Client: An arginine on my target, a MarR family transcriptional regulator from Paraburkholderia, is surrounded by both chains of my antibody Fv.

Target: MFDHCLYFNSSALSRLVEREWGAVYAGFGLTPPQGFVLRVVLATPGCLSSQVADLLGIARPTATRLLDNLSDKGLVERRQGETDGREWRVYATRAGKALERPINEASAQIAKNLRARVGPELFEAAVTSMHNVRKALG

Starting Fv: VH: QVQLQHSGGGLEQPGGSLRISCAASGFTPGVQLMSWVRQAPGKGLQWVSTIFRNVKLIHYADSVRGRFTVSRDTSKNMVYLQMNSLRVEDTALYYCVKVERDDDFWGQGTLVTVSS VL: DIQMTQSPATLSVSPGETVTLSCRASQSVEDSLAWYRHKAGQAPMILVSGASQRASGAPARFSGSGYGTEFTLTITSLQSEDFAVYYCLQFGSPSETFGQGTKVEVK

Predicted starting complex, target first:
């Protein structure tokens, strides 16, 4: 009925993808948003909360809340900047670093499995198109 | 205050099995790592395995993979190391280690001796 | 596995001296490096984690530095309890690795 509607298709696809990633990240005690924030901190030690928000395309209060959740889980910590005392930089803890390879491998395996089920060409085209539309609307 | 209590240990023959355990108290909430580290006589420290308290994730050193199994009982704050197919080179003082943020806490260790 | 090489193997020094111990990784571990002091008859004690973050129970005379493959531990004004074996540990991979140790002994 709504096969030509961008809103319908993106929302429906998001729910399907969330089911896949949600199941895997639950094994790490994380939601997918928490997992992606942790992956950003692991890849970019000393990043600012605003940089996390920009990289993930989420609101700054959302990034702060997700970082607070990770801090409460003992996976990240904030350190005060040396030159600006109001600047807080985020680092992964030893526990957070221990999850890096397992989380990255699990995410890669989900993507590999979906790519095989959808077909490599359609999968690549869909990801590229969705990324380009997201950038054009942002 | 974190305290670690070891139990088990002793003498076993090559090819035998032994289980050692560690009880931890004084937990802080959140995801926590527990590790086994050993030291053979006259040797340095060697990491054996790591287990997360609240997630299903376990890593093993290559030298023990397939022979040792780590498990936990979170209701009792216990970590176990089941050692099968023991070899003479497994002779060591075995420490359990609780990792919290940038600190860790070590027990006093349990001696495992493997000899004919 | 990532190999960790410590130097020197043995260091003979007097109380009150300042010493620097080295640890080299076979590949980058970024800042995922810890230092331990191990006195005979006691459990190892963590001194530094994250290459430079002094552990809460570690005396202020201990400081760590380094990133990637090369790391140092500095002990200022060496005390009697500091005559021990020191280990570095990398936790930058799922397979953790200790260095072989540096023995600090009284001259």

How is it held?

Consultant: All structures and outcomes here are computed rather than measured, so real binding may differ. With each chain numbered sequentially, that is target Arg94. It forms salt bridges with heavy-chain Asp104 and light-chain Glu96, hydrogen-bonds to light-chain Tyr36, and rests against heavy-chain Val99 and light-chain Phe91.

Client: What does light-chain Q53T do in CDR-L2?

Consultant: It is predicted to bind more weakly. Gln53 lies against target Arg79, and the shorter, branched threonine may not reach that far, though the variant has no reliable pose to inspect. The starting Fv remains the working design.

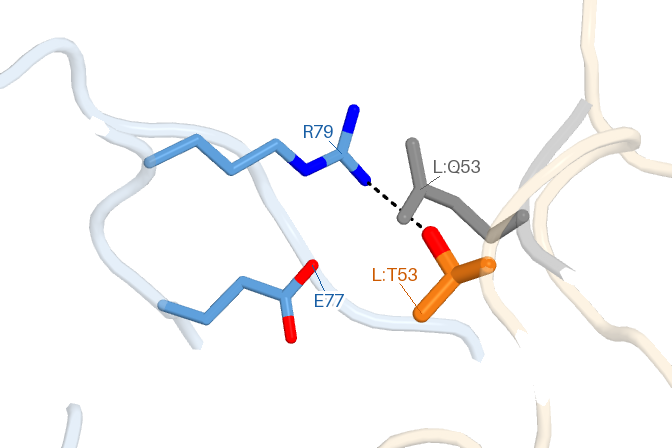
Light-chain Q53T near target Glu77 and Arg79, with the old side chain gray, the new one orange and target residues blue. Dashes in these pictures mark polar contacts in a single prediction; the text counts only contacts that most of the models share.

Client: And heavy-chain R101G/D104K in CDR-H3, with light-chain F91H in CDR-L3?

Consultant: Computed binding goes down sharply. Heavy-chain Arg101 only grazes the target, but Asp104 and Phe91 both engage target Arg94. Lysine would replace an attraction with a like charge, a plausible cause, but the pose is uncertain and the substitutions cannot be separated.

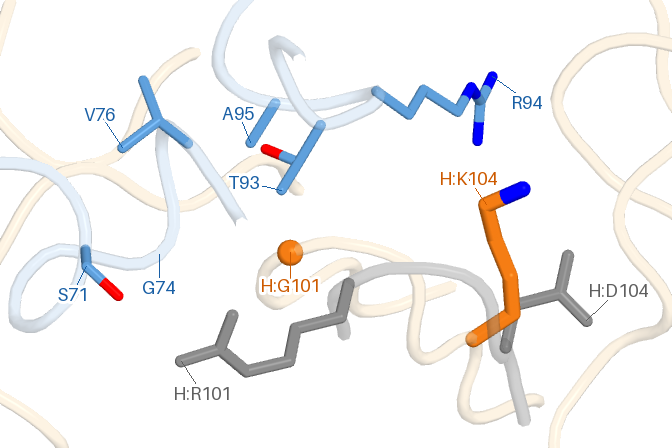
Heavy-chain R101G/D104K with target Ser71, Gly74, Thr93 and Arg94.

Client: What about heavy-chain V31I in CDR-H1?

Consultant: Predicted affinity increases, and Ile31 enters the working design. Like valine, it makes a backbone-to-backbone hydrogen bond with target Lys73 and leans on target Leu75. The partners are unchanged, so perhaps the extra carbon simply fits more snugly against the leucine.

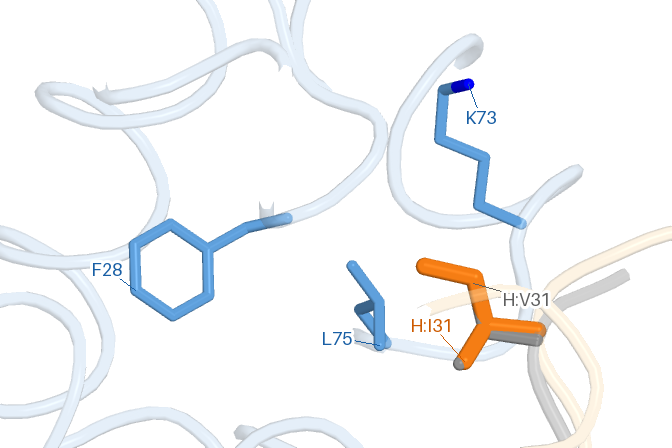
Heavy-chain V31I with target Phe28, Lys73 and Leu75.

Client: How does heavy-chain V99W fare in CDR-H3?

Consultant: It underperforms in silico, so valine stays. Tryptophan still touches target Arg94, but that arginine loses its salt bridge to heavy-chain Asp104 and its hydrogen bond to light-chain Tyr36. The bulky ring probably crowds these polar partners, and a new salt bridge from heavy-chain Arg101 to target Glu77 does not compensate.

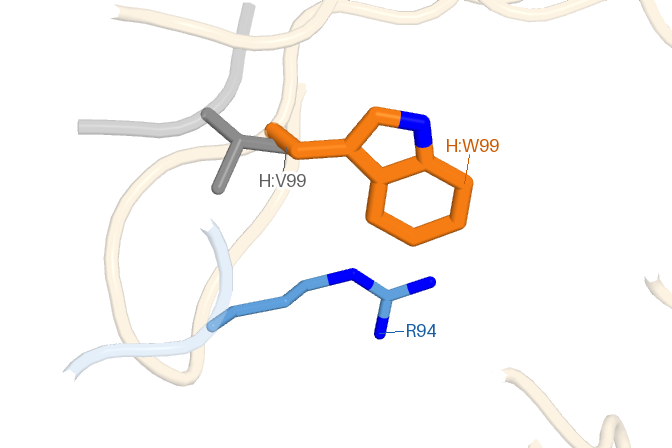
Heavy-chain V99W beside target Arg94.

Client: And heavy-chain R101F, in the same loop?

Consultant: It is predicted to be harmful. In the working design, this arginine hydrogen-bonds to the backbone of target Ser71 and contacts target Thr93. Phenylalanine keeps Thr93 and adds target Glu77, but cannot donate that hydrogen bond, which may account for the loss.

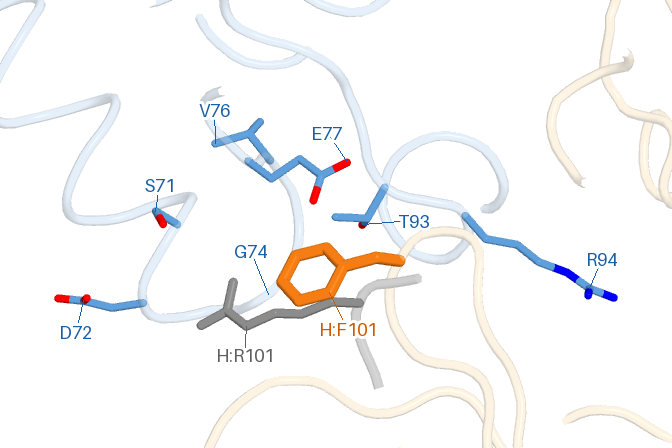
Heavy-chain R101F with target Ser71, Glu77 and Thr93.

Client: What about heavy-chain R101Y?

Consultant: Predicted affinity decreases, and arginine stays. No dependable pose emerges, so whether tyrosine replaces the contacts with target Ser71 and Thr93 is unknown. Together with the previous round, this suggests that aromatic rings fit poorly here.

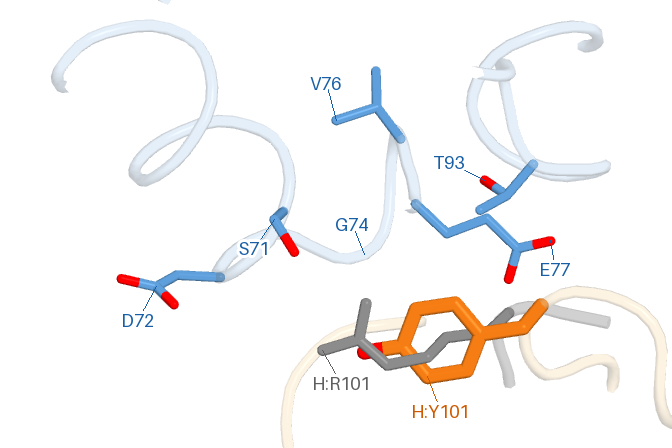
Heavy-chain R101Y with target Ser71, Glu77 and Thr93.

Client: What happens with heavy-chain I31G?

Consultant: Computed binding goes down. Glycine merely skims target residues 72 to 74, giving up the Lys73 backbone bond and the Leu75 contact, and heavy-chain Arg101 loses its bond to target Ser71. The isoleucine, which is kept, may steady the loop for those hydrogen bonds.

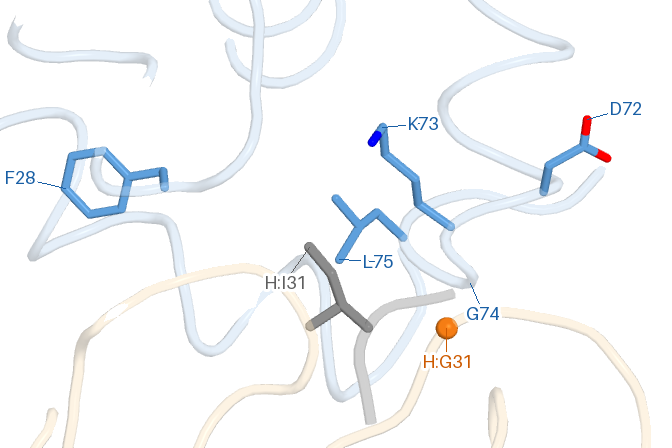
Heavy-chain I31G with target Asp72, Lys73, Gly74 and Leu75.

Client: And light-chain P94L in CDR-L3?

Consultant: It is predicted to be harmless, but brings no gain and is not carried forward. Proline and leucine both sit against the target's Arg101, so the larger side chain seems to add nothing.

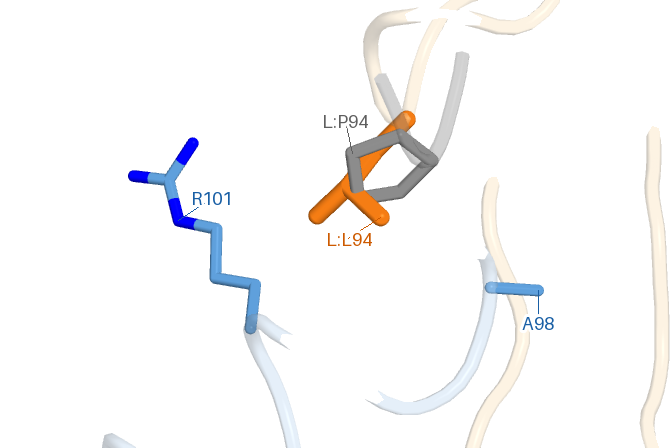
Light-chain P94L with target Ala98 and Arg101.

Client: How about heavy-chain F52I/L57R in CDR-H2, with light-chain L89R in CDR-L3?

Consultant: The combination is predicted to bind more weakly and is dropped. Ile52 keeps phenylalanine's contacts with target Ala98 and Leu99, but Arg57 leaves target Pro102 and hardly reaches target Glu105. Arg89 brings positive charge close to target Arg94, which leucine only brushed, and the light-chain Glu96 salt bridge disappears. Heavy-chain Ile31 also loses its backbone bond, although CDR-H3 gains contacts. Repulsion is a likely contributor, but it is not isolated.

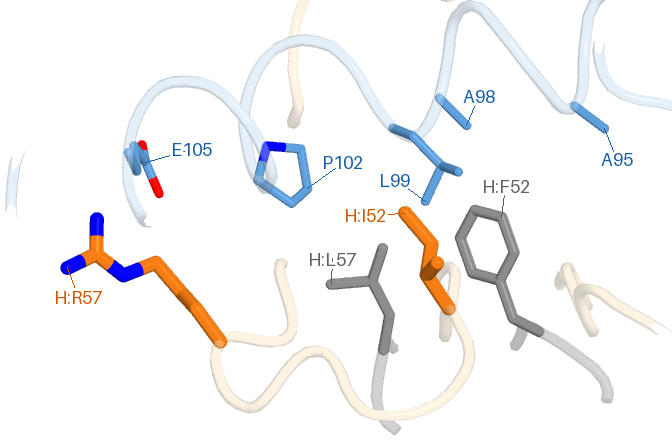
Heavy-chain F52I/L57R with target Ala98, Leu99, Pro102 and Glu105.

Client: What of heavy-chain P29Q in CDR-H1, with light-chain D31W/F91R in CDR-L1 and CDR-L3?

Consultant: That set underperforms badly in silico and cannot be placed with confidence. Pro29 scarcely meets target Asp72, whereas Asp31 pairs with target Lys97 and Phe91 lies against target Arg94 and Lys97. Removing an acid and adding arginine beside these positive residues is probably unfavorable, though any of the substitutions could contribute.

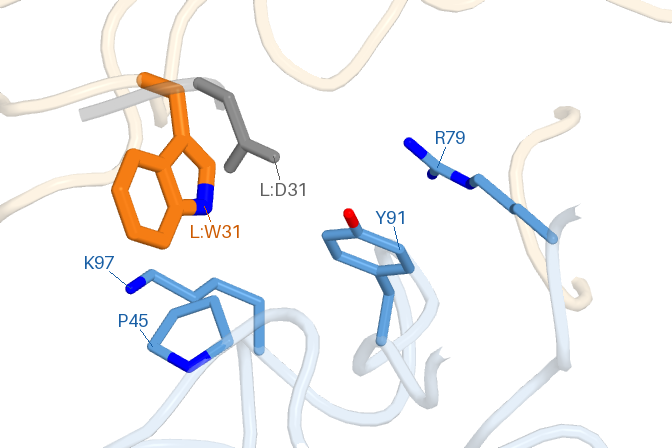
Light-chain D31W with target Pro45, Arg79, Tyr91 and Lys97.

Client: And heavy-chain R101I with light-chain D31F/F91W?

Consultant: This is predicted to bind more tightly, and all three join the working design. Ile101 gives up the bond to target Ser71 and rests on target Glu77 and Thr93. Phe31 trades the salt bridge with target Lys97 for contact with target Tyr91, while light-chain Glu30 takes over that bridge. Trp91 offers a broader ring to target Arg94 and Lys97, and such rings generally suit positive side chains. Heavy-chain His59 gains a hydrogen bond to the target Ala98 backbone, and light-chain Tyr36 loses its bond to target Arg94. This round alone cannot assign the credit.

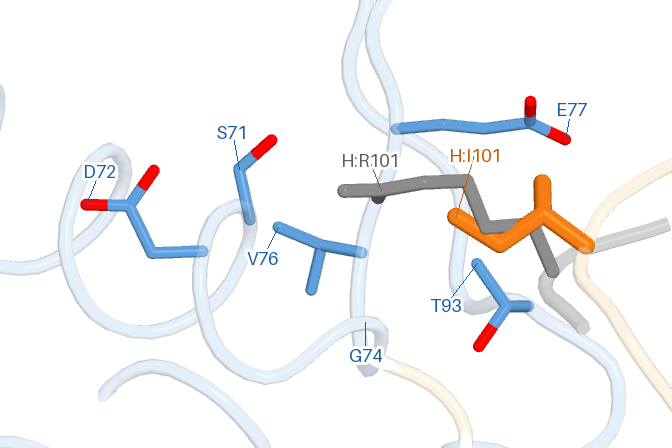
Heavy-chain R101I with target Ser71, Glu77 and Thr93.

Client: What does light-chain W91Q do?

Consultant: Predicted affinity decreases steeply, with no trustworthy pose left. Glutamine is smaller and polar, and presumably cannot replace the flat surface that tryptophan lays against target Arg94 and Lys97.

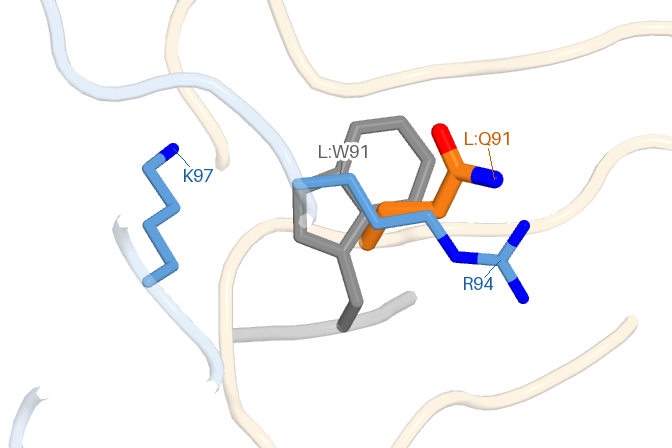
Light-chain W91Q with target Arg94 and Lys97.

Client: And light-chain S32Y in CDR-L1?

Consultant: It outperforms the working design in silico and is adopted. Serine hardly reaches target Lys97, while tyrosine settles against it, and neighboring light-chain Phe31 adds contact with target Pro45. The ring probably covers the lysine's long hydrocarbon stem.

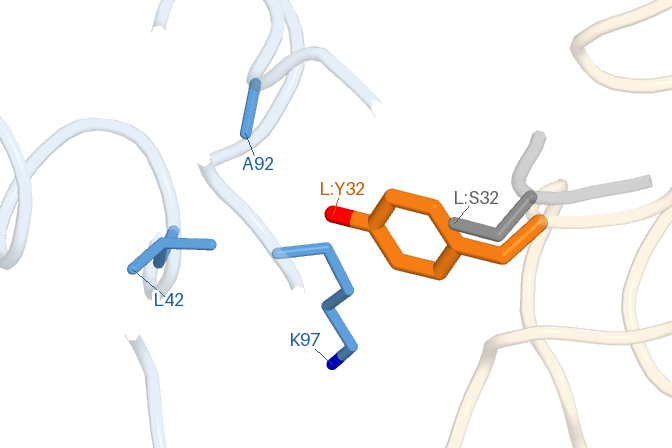
Light-chain S32Y with target Leu42, Ala92 and Lys97.

Client: What about light-chain W91F, restoring the original residue?

Consultant: Computed binding goes down, so tryptophan stays. Phenylalanine still meets target Arg94 but no longer target Lys97. This single substitution shows that tryptophan itself helps in the present design, probably by spanning both.

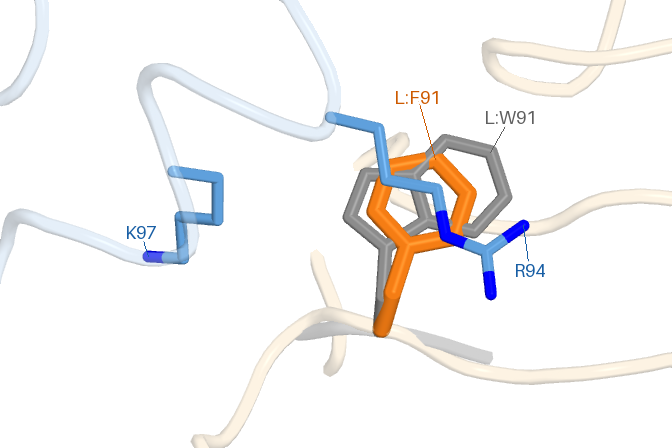
Light-chain W91F with target Arg94 and Lys97.

Client: How does heavy-chain G30K fare in CDR-H1?

Consultant: Predicted affinity is essentially unchanged, and glycine is retained. Where glycine only brushes target Lys73, lysine hydrogen-bonds to the target Ser71 backbone and touches target Gly74. The contacts do not explain why no benefit follows.

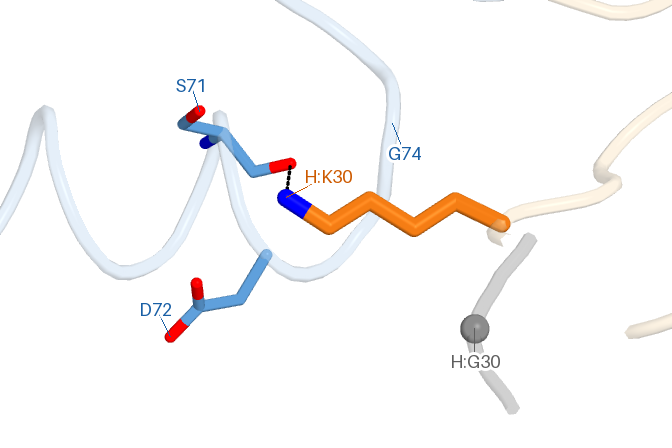
Heavy-chain G30K with target Ser71, Asp72 and Gly74, the old binder laid onto the new pose.

Client: And heavy-chain F52W in CDR-H2?

Consultant: It is predicted to be very harmful and is discarded. Phenylalanine nestles against target Ala95, Ala98 and Leu99, whereas tryptophan keeps just a glancing contact with Ala95. Heavy-chain Ile101 picks up target Gly74, but heavy-chain Ile31 loses its backbone bond to target Lys73. The larger ring seems not to fit this helix face.

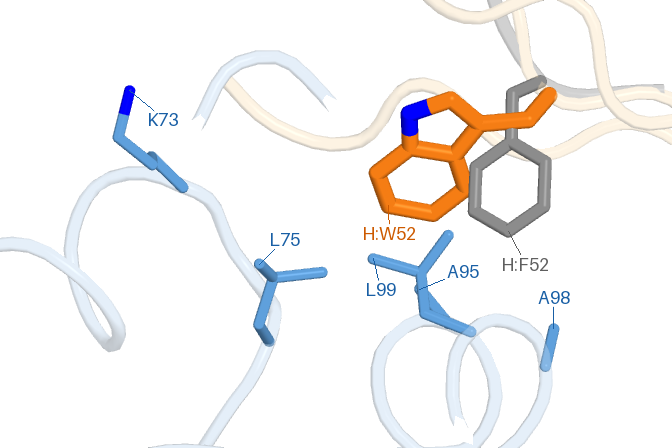
Heavy-chain F52W with target Lys73, Ala95, Ala98 and Leu99.

Client: Which design comes out best overall?

Consultant: The one with heavy-chain V31I/R101I and light-chain D31F/S32Y/F91W. It is predicted to bind far more tightly than the start, with moderate confidence in the modelled interface.

Final Fv: VH: QVQLQHSGGGLEQPGGSLRISCAASGFTPGIQLMSWVRQAPGKGLQWVSTIFRNVKLIHYADSVRGRFTVSRDTSKNMVYLQMNSLRVEDTALYYCVKVEIDDDFWGQGTLVTVSS VL: DIQMTQSPATLSVSPGETVTLSCRASQSVEFYLAWYRHKAGQAPMILVSGASQRASGAPARFSGSGYGTEFTLTITSLQSEDFAVYYCLQWGSPSETFGQGTKVEVK

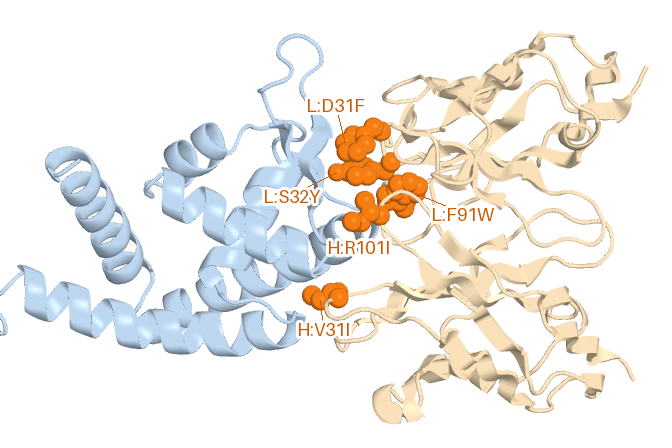
The whole final complex, with the target pale blue, the binder pale orange and side chains that differ from the start as orange spheres.

Client: So what does this target want from a binder?

Consultant: The predictions favor aromatic and acidic partners around target Arg94 and Lys97: light-chain Trp91 across both, light-chain Tyr32 on the lysine and light-chain Glu96 paired with the arginine. Beside them, heavy-chain position 99 does better as compact valine than as tryptophan.

Elsewhere they favor hydrophobic side chains of matched size, with heavy-chain Ile31 on target Leu75, its backbone bonded to target Lys73, and heavy-chain Phe52 on target Ala95, Ala98 and Leu99. Light-chain Phe31 and heavy-chain Ile101 extend the interface, though neither is tested alone.

They argue against glycine at heavy-chain 31, tryptophan at heavy-chain 52, phenylalanine or tyrosine at heavy-chain 101, and glutamine at light-chain 91. Added positive charge near target Arg94 also looks best avoided, although that evidence comes only from combined substitutions.